The target is UPF0235 protein YM304_42320 from Ilumatobacter.

Target sequence: MAASDWWSATETGITMSIRATPGAKQSAVMEVGPDHVRIRLAARAVEGQANAALVAFVAKLCGVRKSAVTIRRGETSRIKLVAVDGIDAPPPTLT

Starting binder sequence: SEEYSEEDYELLDLIDDQADYYYERFFKAKSIEERIKVLEELLEFVIEMIAILQGNPEYERIIEFLKQEYEEIYKIFLELVYEQ

The predicted pose of the binder on its target:
């Protein structure tokens, strides 16, 4: 799949389209699809806990500090646009 | 205070797998109108899951999770409807 379907380069990093769902036993990437990355989170359904878990998980996946990860859109929804500063492309585990 | 069992997690994963059919269509949709229609179908899917599990005490935690998911999806639906 072309690199622009679920992620795009920005001036400082990348953005990724993510569907993130709480209620998992362990946080994990479930599937890398053509239009989004599907992630399950080990977090309760309470929005703040799920968002914090997502930021931590993405930071770990990408090898960056949590402060480099920002939820730009969908902070109150399961469908999110997530920015990661300091990298040029998604990590190998997502390709 | 209520913990999910292994069977609960398995059921939640299966439901999420089925829901992804709707989310894939949502992401691929060409218009706001198509997205709204897909969200309506997803909301119906969630209601059907609740109805199937309703009345069984062993599924009360899953039903509560599904009610929360309904609320979150409904927020997206309303946002799109008001953008038209």
């Amino acid at each position: 799949m072309a690199a622009s379907d679920w992620w795009s380069a920005t001036e400082t990093g990348i953005t990724m389209s993510i569907r993130a769902t709480p209620g998992a036993k362990q946080s994990a990437v479930m599937e890398v699809g053509p239009d989004h990355v599907r992630i399950r989170l080990a977090a309760r359904a309470v929005e703040g806990q799920a968002n914090a878990a997502l930021v931590a998980f993405v930071a770990k996946l990408c090898g960056v500090r949590k402060s480099a990860v920002t939820i730009r859109r969908g902070e109150t929804s399961r469908i999110k646009l997530v920015a990661v500063d300091g990298i040029d492309a998604p990590p190998p585990t997502l390709t | 205070s209520e913990e999910y069992s292994e069977e609960d997690y398995e059921l939640l994963d299966l439901i999420d797998d089925q829901a992804d059919y709707y989310y894939e269509r949502f992401f691929k949709a060409k218009s706001i109108e198509e997205r709204i229609k897909v969200l309506e179908e997803l909301l119906e899917f969630v209601i059907e899951m609740i109805a199937i599990l309703q009345g069984n005490p062993e599924y009360e935690r899953i039903i509560e999770f599904l009610k929360q998911e309904y609320e979150e999806i409904y927020k997206i639906f309303l946002e799109l409807v008001y953008e038209q």

All structures and binding outcomes here are computed predictions, with no measured affinities behind them.

The first design carries F27S/E69D and scores below the starting binder, which remains the incumbent. In the incumbent, Phe27 of helix 1 packs against the target's Asp35, His36 and Ile79, while Glu69 of helix 3 forms a salt bridge with target Arg78. Serine gives up the ring and aspartate shortens the acid's reach. The variant cannot be placed confidently on the target, and either mutation could be responsible.

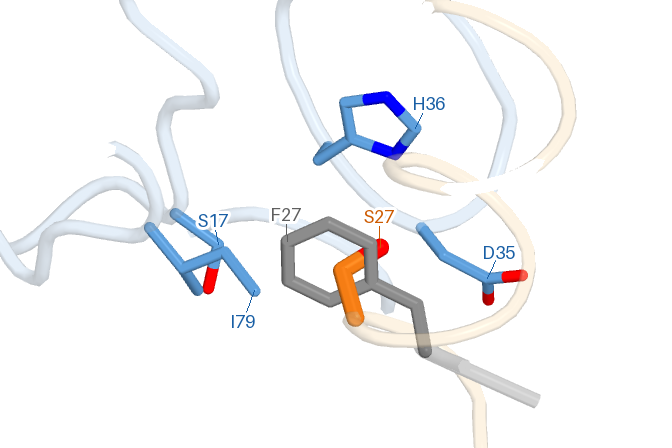
F27S overlaid on the earlier pose near target Ser17, Asp35, His36 and Ile79, with the old side chain gray, the new one orange and target residues blue. Only one of the repeated predictions is pictured each time, with dashes for its possible hydrogen bonds; the text follows the consensus of the predictions, so the two can differ.

K75N is predicted to be deleterious. The binder's Lys75, on helix 3, only grazes target Thr76, yet the asparagine variant has no dependable binding mode. So marginal a contact does not explain the result.

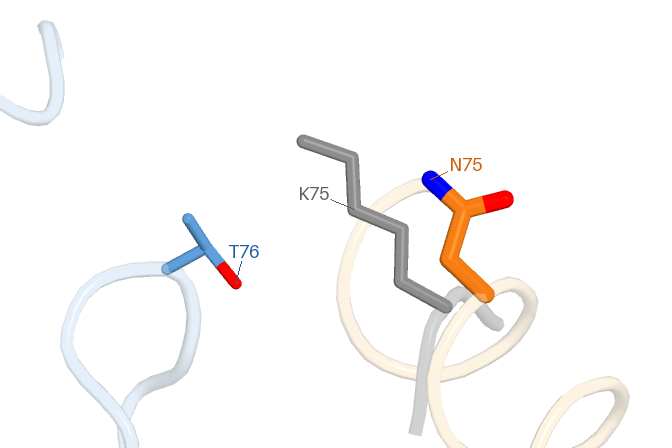
K75N overlaid on the earlier pose, beside target Thr76.

For Q68A, the predicted effect is neutral. Gln68 on binder helix 3 rests against target Ala45, which the shorter alanine scarcely reaches. That packing appears to contribute little, and the incumbent is kept.

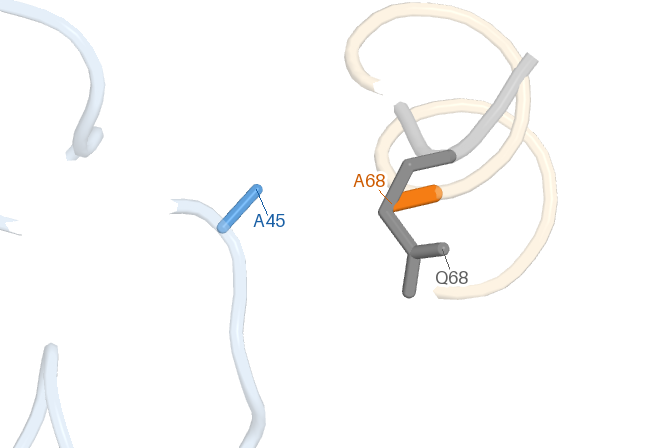
Q68A beside target Ala45.

Predicted affinity falls with F26L. The binder's Phe26, on helix 1, lies against target Ile79, and with leucine the model finds no convincing complex. Both side chains are hydrophobic, so the difference may lie in the size and flat shape of the ring.

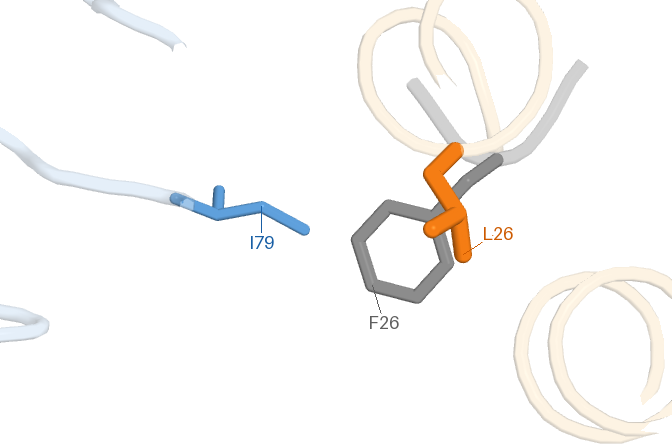
F26L superimposed on the earlier pose, beside target Ile79.

F27M is expected to hurt. Methionine offers a flexible nonpolar chain in place of the ring that covers target Asp35, His36 and Ile79, and the variant's placement is uncertain. This time position 27 changes alone, suggesting that the patch prefers a broad, rigid face.

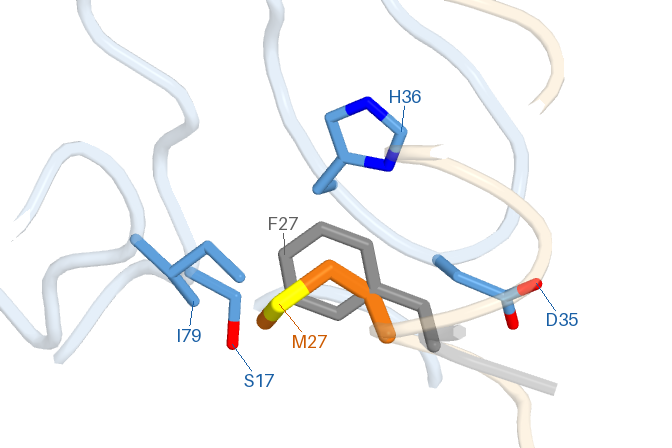
F27M overlaid on the earlier pose, with target Ser17, Asp35, His36 and Ile79.

The E69I design scores below the incumbent. The binder's Glu69 both lies along target Arg78 and pairs with its charge. Isoleucine is branched close to the backbone and cannot form a salt bridge, either of which could account for the lack of a reliable pose.

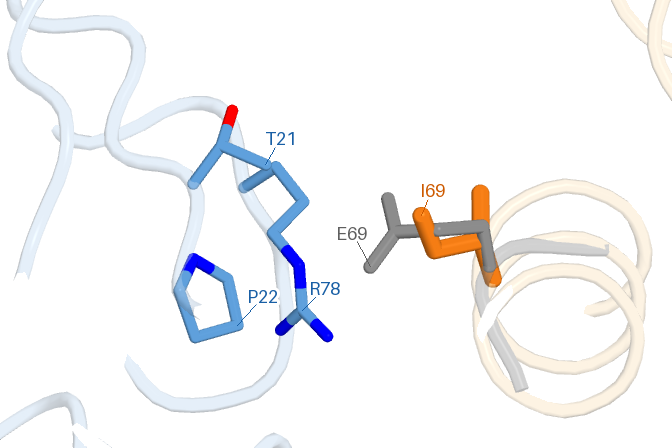
E69I set onto the earlier pose, near target Thr21, Pro22 and Arg78.

With Y23I, the predicted effect is negative. Tyr23 on binder helix 1 packs against Arg19 and Ile79, both on target strands. An aromatic ring can accommodate an arginine and an aliphatic neighbor together. Isoleucine probably spans them less well, although no trustworthy complex emerges to show this.

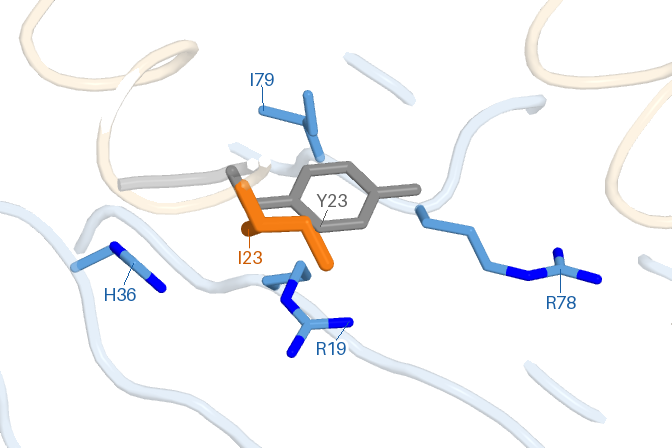
Y23I overlaid on the earlier pose, with target Arg19, His36, Arg78 and Ile79.

The pair D20L/E69Q is predicted to be deleterious. Asp20 on binder helix 1 packs against target Arg19 and Arg38 and forms a salt bridge with Arg19, though it also sits near the like-charged Glu31. Leucine would relieve that repulsion at the cost of the bridge, while glutamine at 69 removes the charge facing target Arg78. The binding mode becomes uncertain, and the two effects cannot be separated.

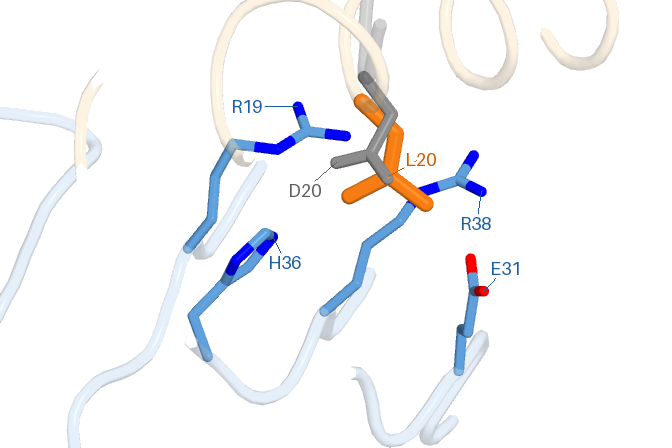
D20L superimposed on the earlier pose, among target Arg19, Glu31, His36 and Arg38.

K28L lowers predicted affinity. Lys28 on binder helix 1 makes only glancing contact with target Asp35, and the leucine variant is not docked with confidence. A loose attraction between lysine and aspartate may matter, but the contacts do not establish it.

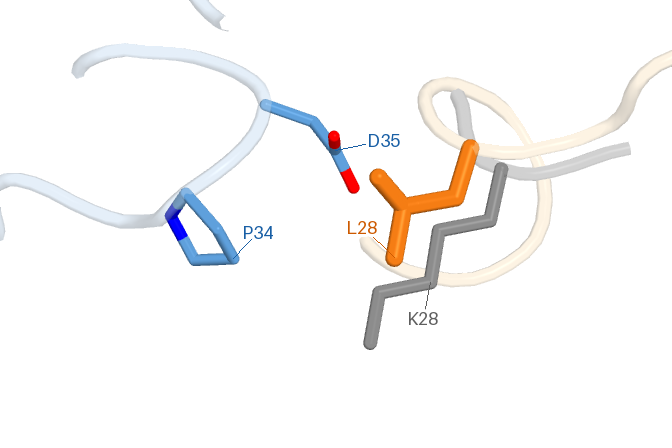
K28L overlaid on the earlier pose, beside target Pro34 and Asp35.

On its own, E69Q is expected to hurt. Glutamine keeps nearly the shape of the binder's glutamate but lacks the charge that pairs with target Arg78, and again no reliable pose results. Together with the aspartate and isoleucine variants, this suggests that a long acid suits the position. It also means the earlier D20L/E69Q result cannot be pinned on the leucine.

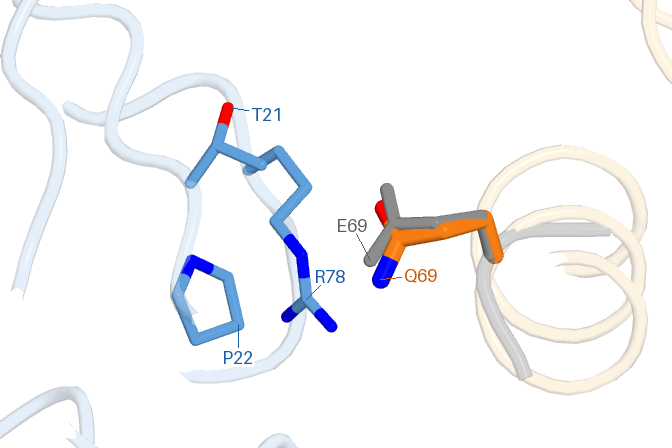
E69Q set onto the earlier pose, with target Thr21, Pro22 and Arg78.

Predicted affinity drops for D16Q/D20Q. Asp16 on binder helix 1 is richly connected: it forms salt bridges with target Arg19 and Arg38, a backbone hydrogen bond with Arg19 and a hydrogen bond to Thr21, and it packs against Thr21 and Arg40. Asp20 also pairs with Arg19. Neutralizing both plausibly weakens the electrostatic match to this arginine cluster, but the complex is too uncertain to show what is lost, and neither mutation is tested alone.

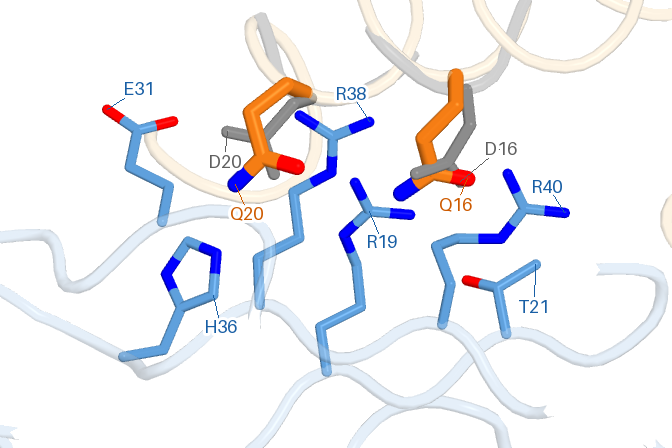
D16Q/D20Q overlaid on the earlier pose, with target Arg19, Thr21, Glu31, His36, Arg38 and Arg40.

K28W scores below the incumbent. A bulky indole replaces the binder lysine that brushes target Asp35, and the model settles on no clear arrangement. Leucine fared similarly, so losing the charge or adding a hydrophobic group may be the common cause, though the contacts leave this open.

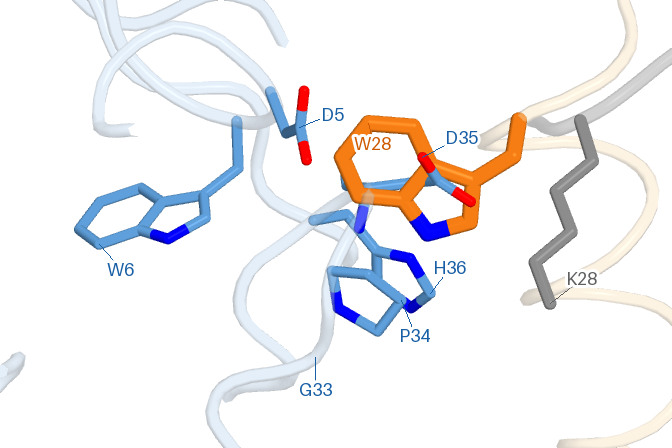
K28W superimposed on the earlier pose, with target Asp5, Trp6, Gly33, Pro34, Asp35 and His36.

E2D/A19S is predicted to be beneficial and becomes the incumbent. Glu2, in the binder's N-terminal loop, has no lasting contact with the target, whereas Asp2 makes a backbone hydrogen bond with target Arg44. Binder position 19, on helix 1, stays out of steady contact as either alanine or serine. The new bond is a plausible source of the gain, but the mutations arrive together and neither can take the credit.

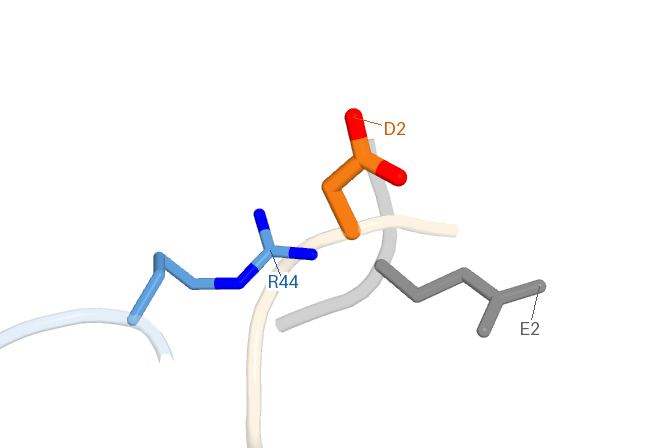
E2D beside target Arg44.

Added to that design, D20E raises predicted affinity and is carried forward. The binder's Glu20 retains the salt bridge to target Arg19 and the packing on Arg38, and it remains near Glu31. It no longer packs on Arg19, but gains a hydrogen bond to His36. The extra methylene seems to bring another partner within reach while preserving the charge.

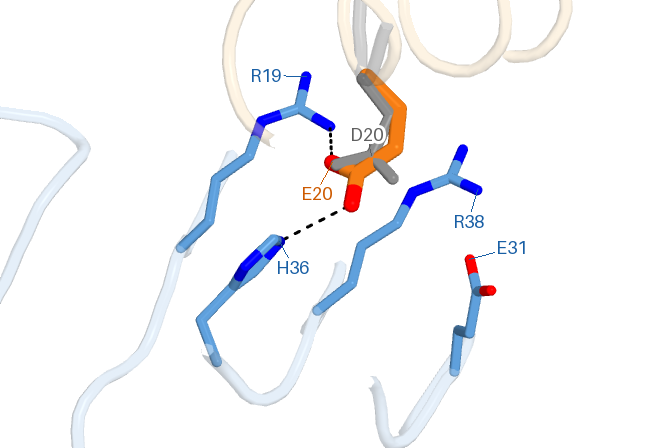
D20E among target Arg19, Glu31, His36 and Arg38.

Y4R/E20K scores far below the new incumbent. Tyr4, in the binder's N-terminal loop, lightly touches target Gly23 and Arg44. The mutations would put positive charge near Arg44 and, at position 20, against Arg19 and Arg38. Repulsion is a reasonable guess, as is the loss of the tyrosine ring, but without a credible pose or separate changes the cause stays unresolved.

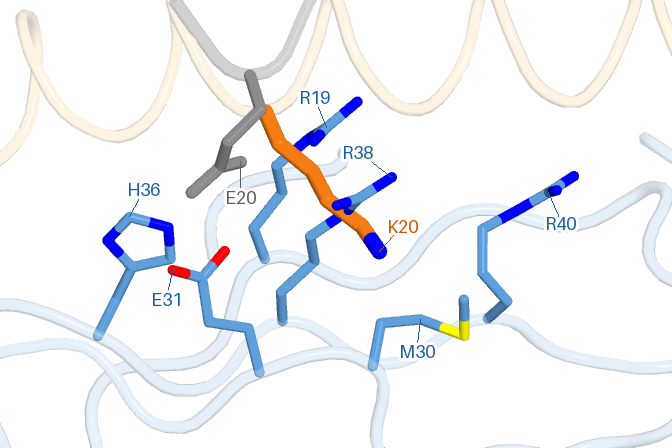
E20K overlaid on the earlier pose, with target Arg19, Met30, Glu31, His36, Arg38 and Arg40.

E24N is predicted to be neutral. Glu24 on binder helix 1 lies close to the like-charged target Glu31, while asparagine merely skims Asp35 and His36. The apparent repulsion evidently costs little, and the incumbent keeps Glu24.

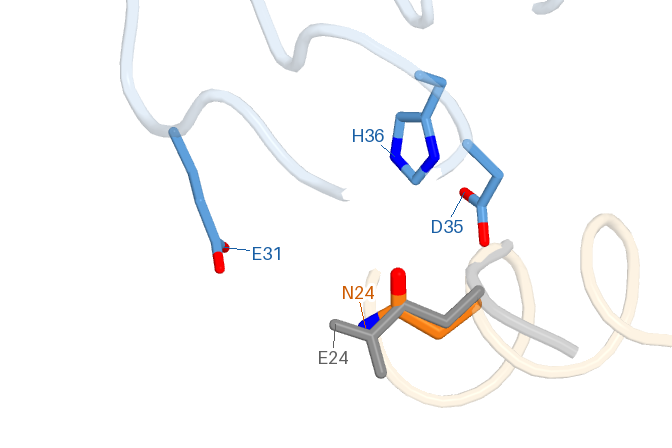
E24N near target Glu31, Asp35 and His36.

For Y4D, the predicted effect is strongly negative. An acid might seem a good partner for target Arg44, yet the variant has no well-defined binding mode. Both charges have now appeared at binder position 4 in designs that score far lower, which points to the tyrosine itself. Its faint contacts with target Gly23 and Arg44 do not explain so large an effect.

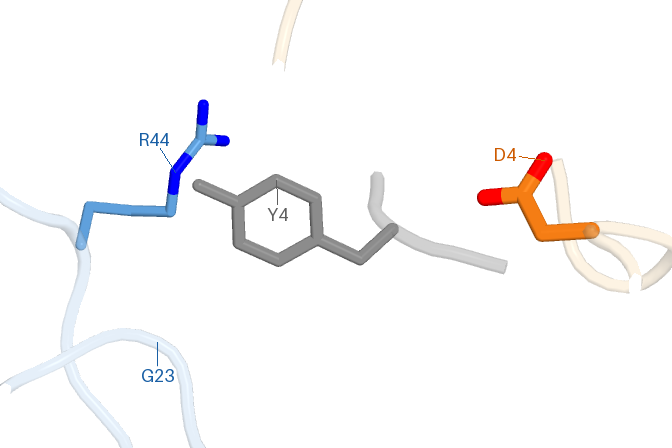
Y4D set onto the earlier pose, beside target Gly23 and Arg44.

E20N/E69H is expected to hurt badly. Asparagine is shorter than the binder's Glu20 and lacks its charge, while largely neutral histidine is a poor substitute for Glu69. The salt bridges to target Arg19 and Arg78 would both be forfeited. This may explain why no firm pose is found, though each mutation's share is unknown.

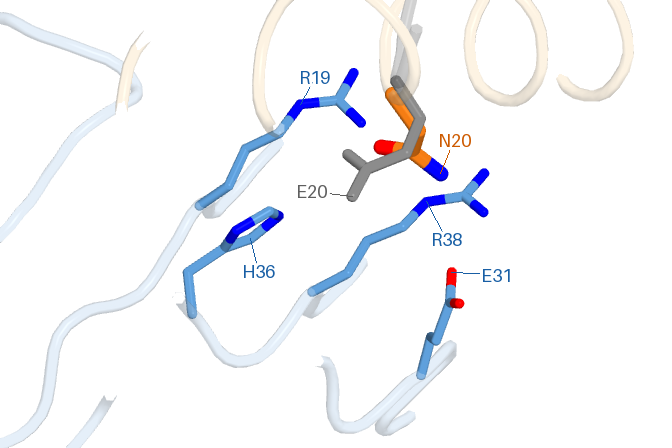
E20N superimposed on the earlier pose, with target Arg19, Glu31, His36 and Arg38.

R61D scores above the incumbent and replaces it. Arg61 on binder helix 3 has no persistent target contact. Asp61 forms a salt bridge with target Arg44, hydrogen-bonds to the backbone of Ala45 and packs against that residue, so the charge reversal appears to secure this loop.

Other contacts shift as well. Binder Glu58 gains a backbone hydrogen bond with target Arg44, and Asp16 and Glu20 pack on target Thr21 and Arg19, respectively. Meanwhile, Phe26 loses its packing on target Ile79, and Glu69 its salt bridge to Arg78. Those contacts are therefore dispensable in this pose, which tempers the earlier explanations for both positions.

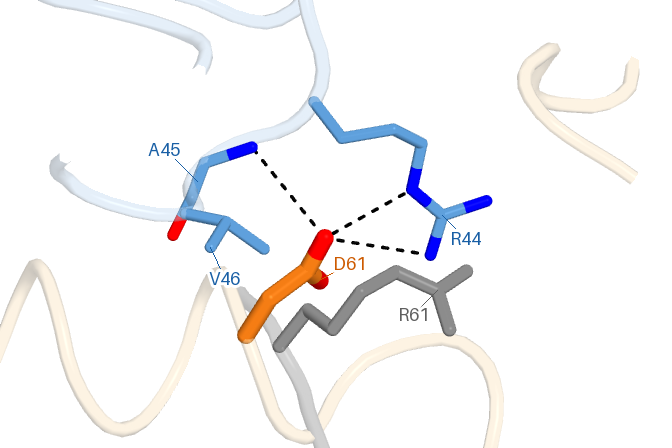
R61D near target Arg44, Ala45 and Val46, with the old binder laid onto the new pose.

The best design overall carries E2D/A19S/D20E/R61D. It scores far above the starting binder and has a confidently predicted interface.

Final binder sequence: SDEYSEEDYELLDLIDDQSEYYYERFFKAKSIEERIKVLEELLEFVIEMIAILQGNPEYEDIIEFLKQEYEEIYKIFLELVYEQ

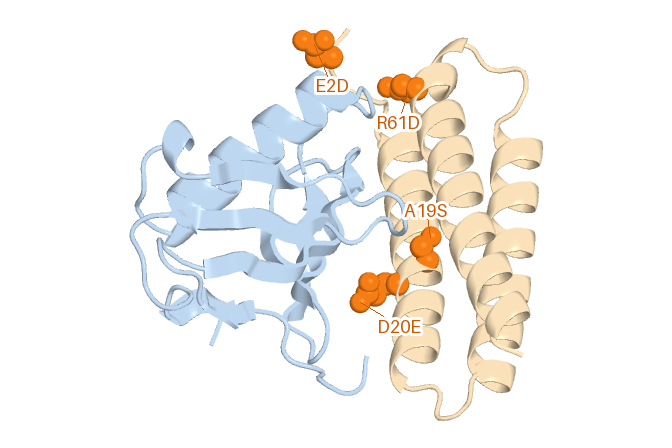
The whole final complex, with the target pale blue, the binder pale orange and side chains that differ from the start shown as orange spheres.

Against this target, the predictions favor acidic side chains facing its exposed basic residues. On binder helix 1, Asp13, Asp16, Asp17 and Glu20 engage the target's cluster of Arg19, Arg38 and Arg40, with glutamate preferred over aspartate at 20, apparently because it reaches His36. Binder Glu6 pairs with target Lys25, and Asp61 with Arg44. Glutamate remains the favored residue at 69, beside target Arg78.

Aromatic rings supply much of the modelled packing: binder Tyr4 on target Gly23 and Arg44, Tyr9 on the Gly23 to Lys25 loop, Tyr23 on Arg19, Phe27 on Asp35, His36 and Ile79, and Phe65 on Thr21, Pro22, Ala45 and Arg78. Of these, positions 9 and 65 are untested.

The predictions disfavor replacing the rings at binder positions 4, 23, 26 and 27 with the nonaromatic residues tried, and neutralizing or reversing the acids that face the arginines. They also favor keeping Lys28 and Lys75, despite their slight contacts. Positions 24 and 68 tolerate the smaller side chains tested, with no predicted gain.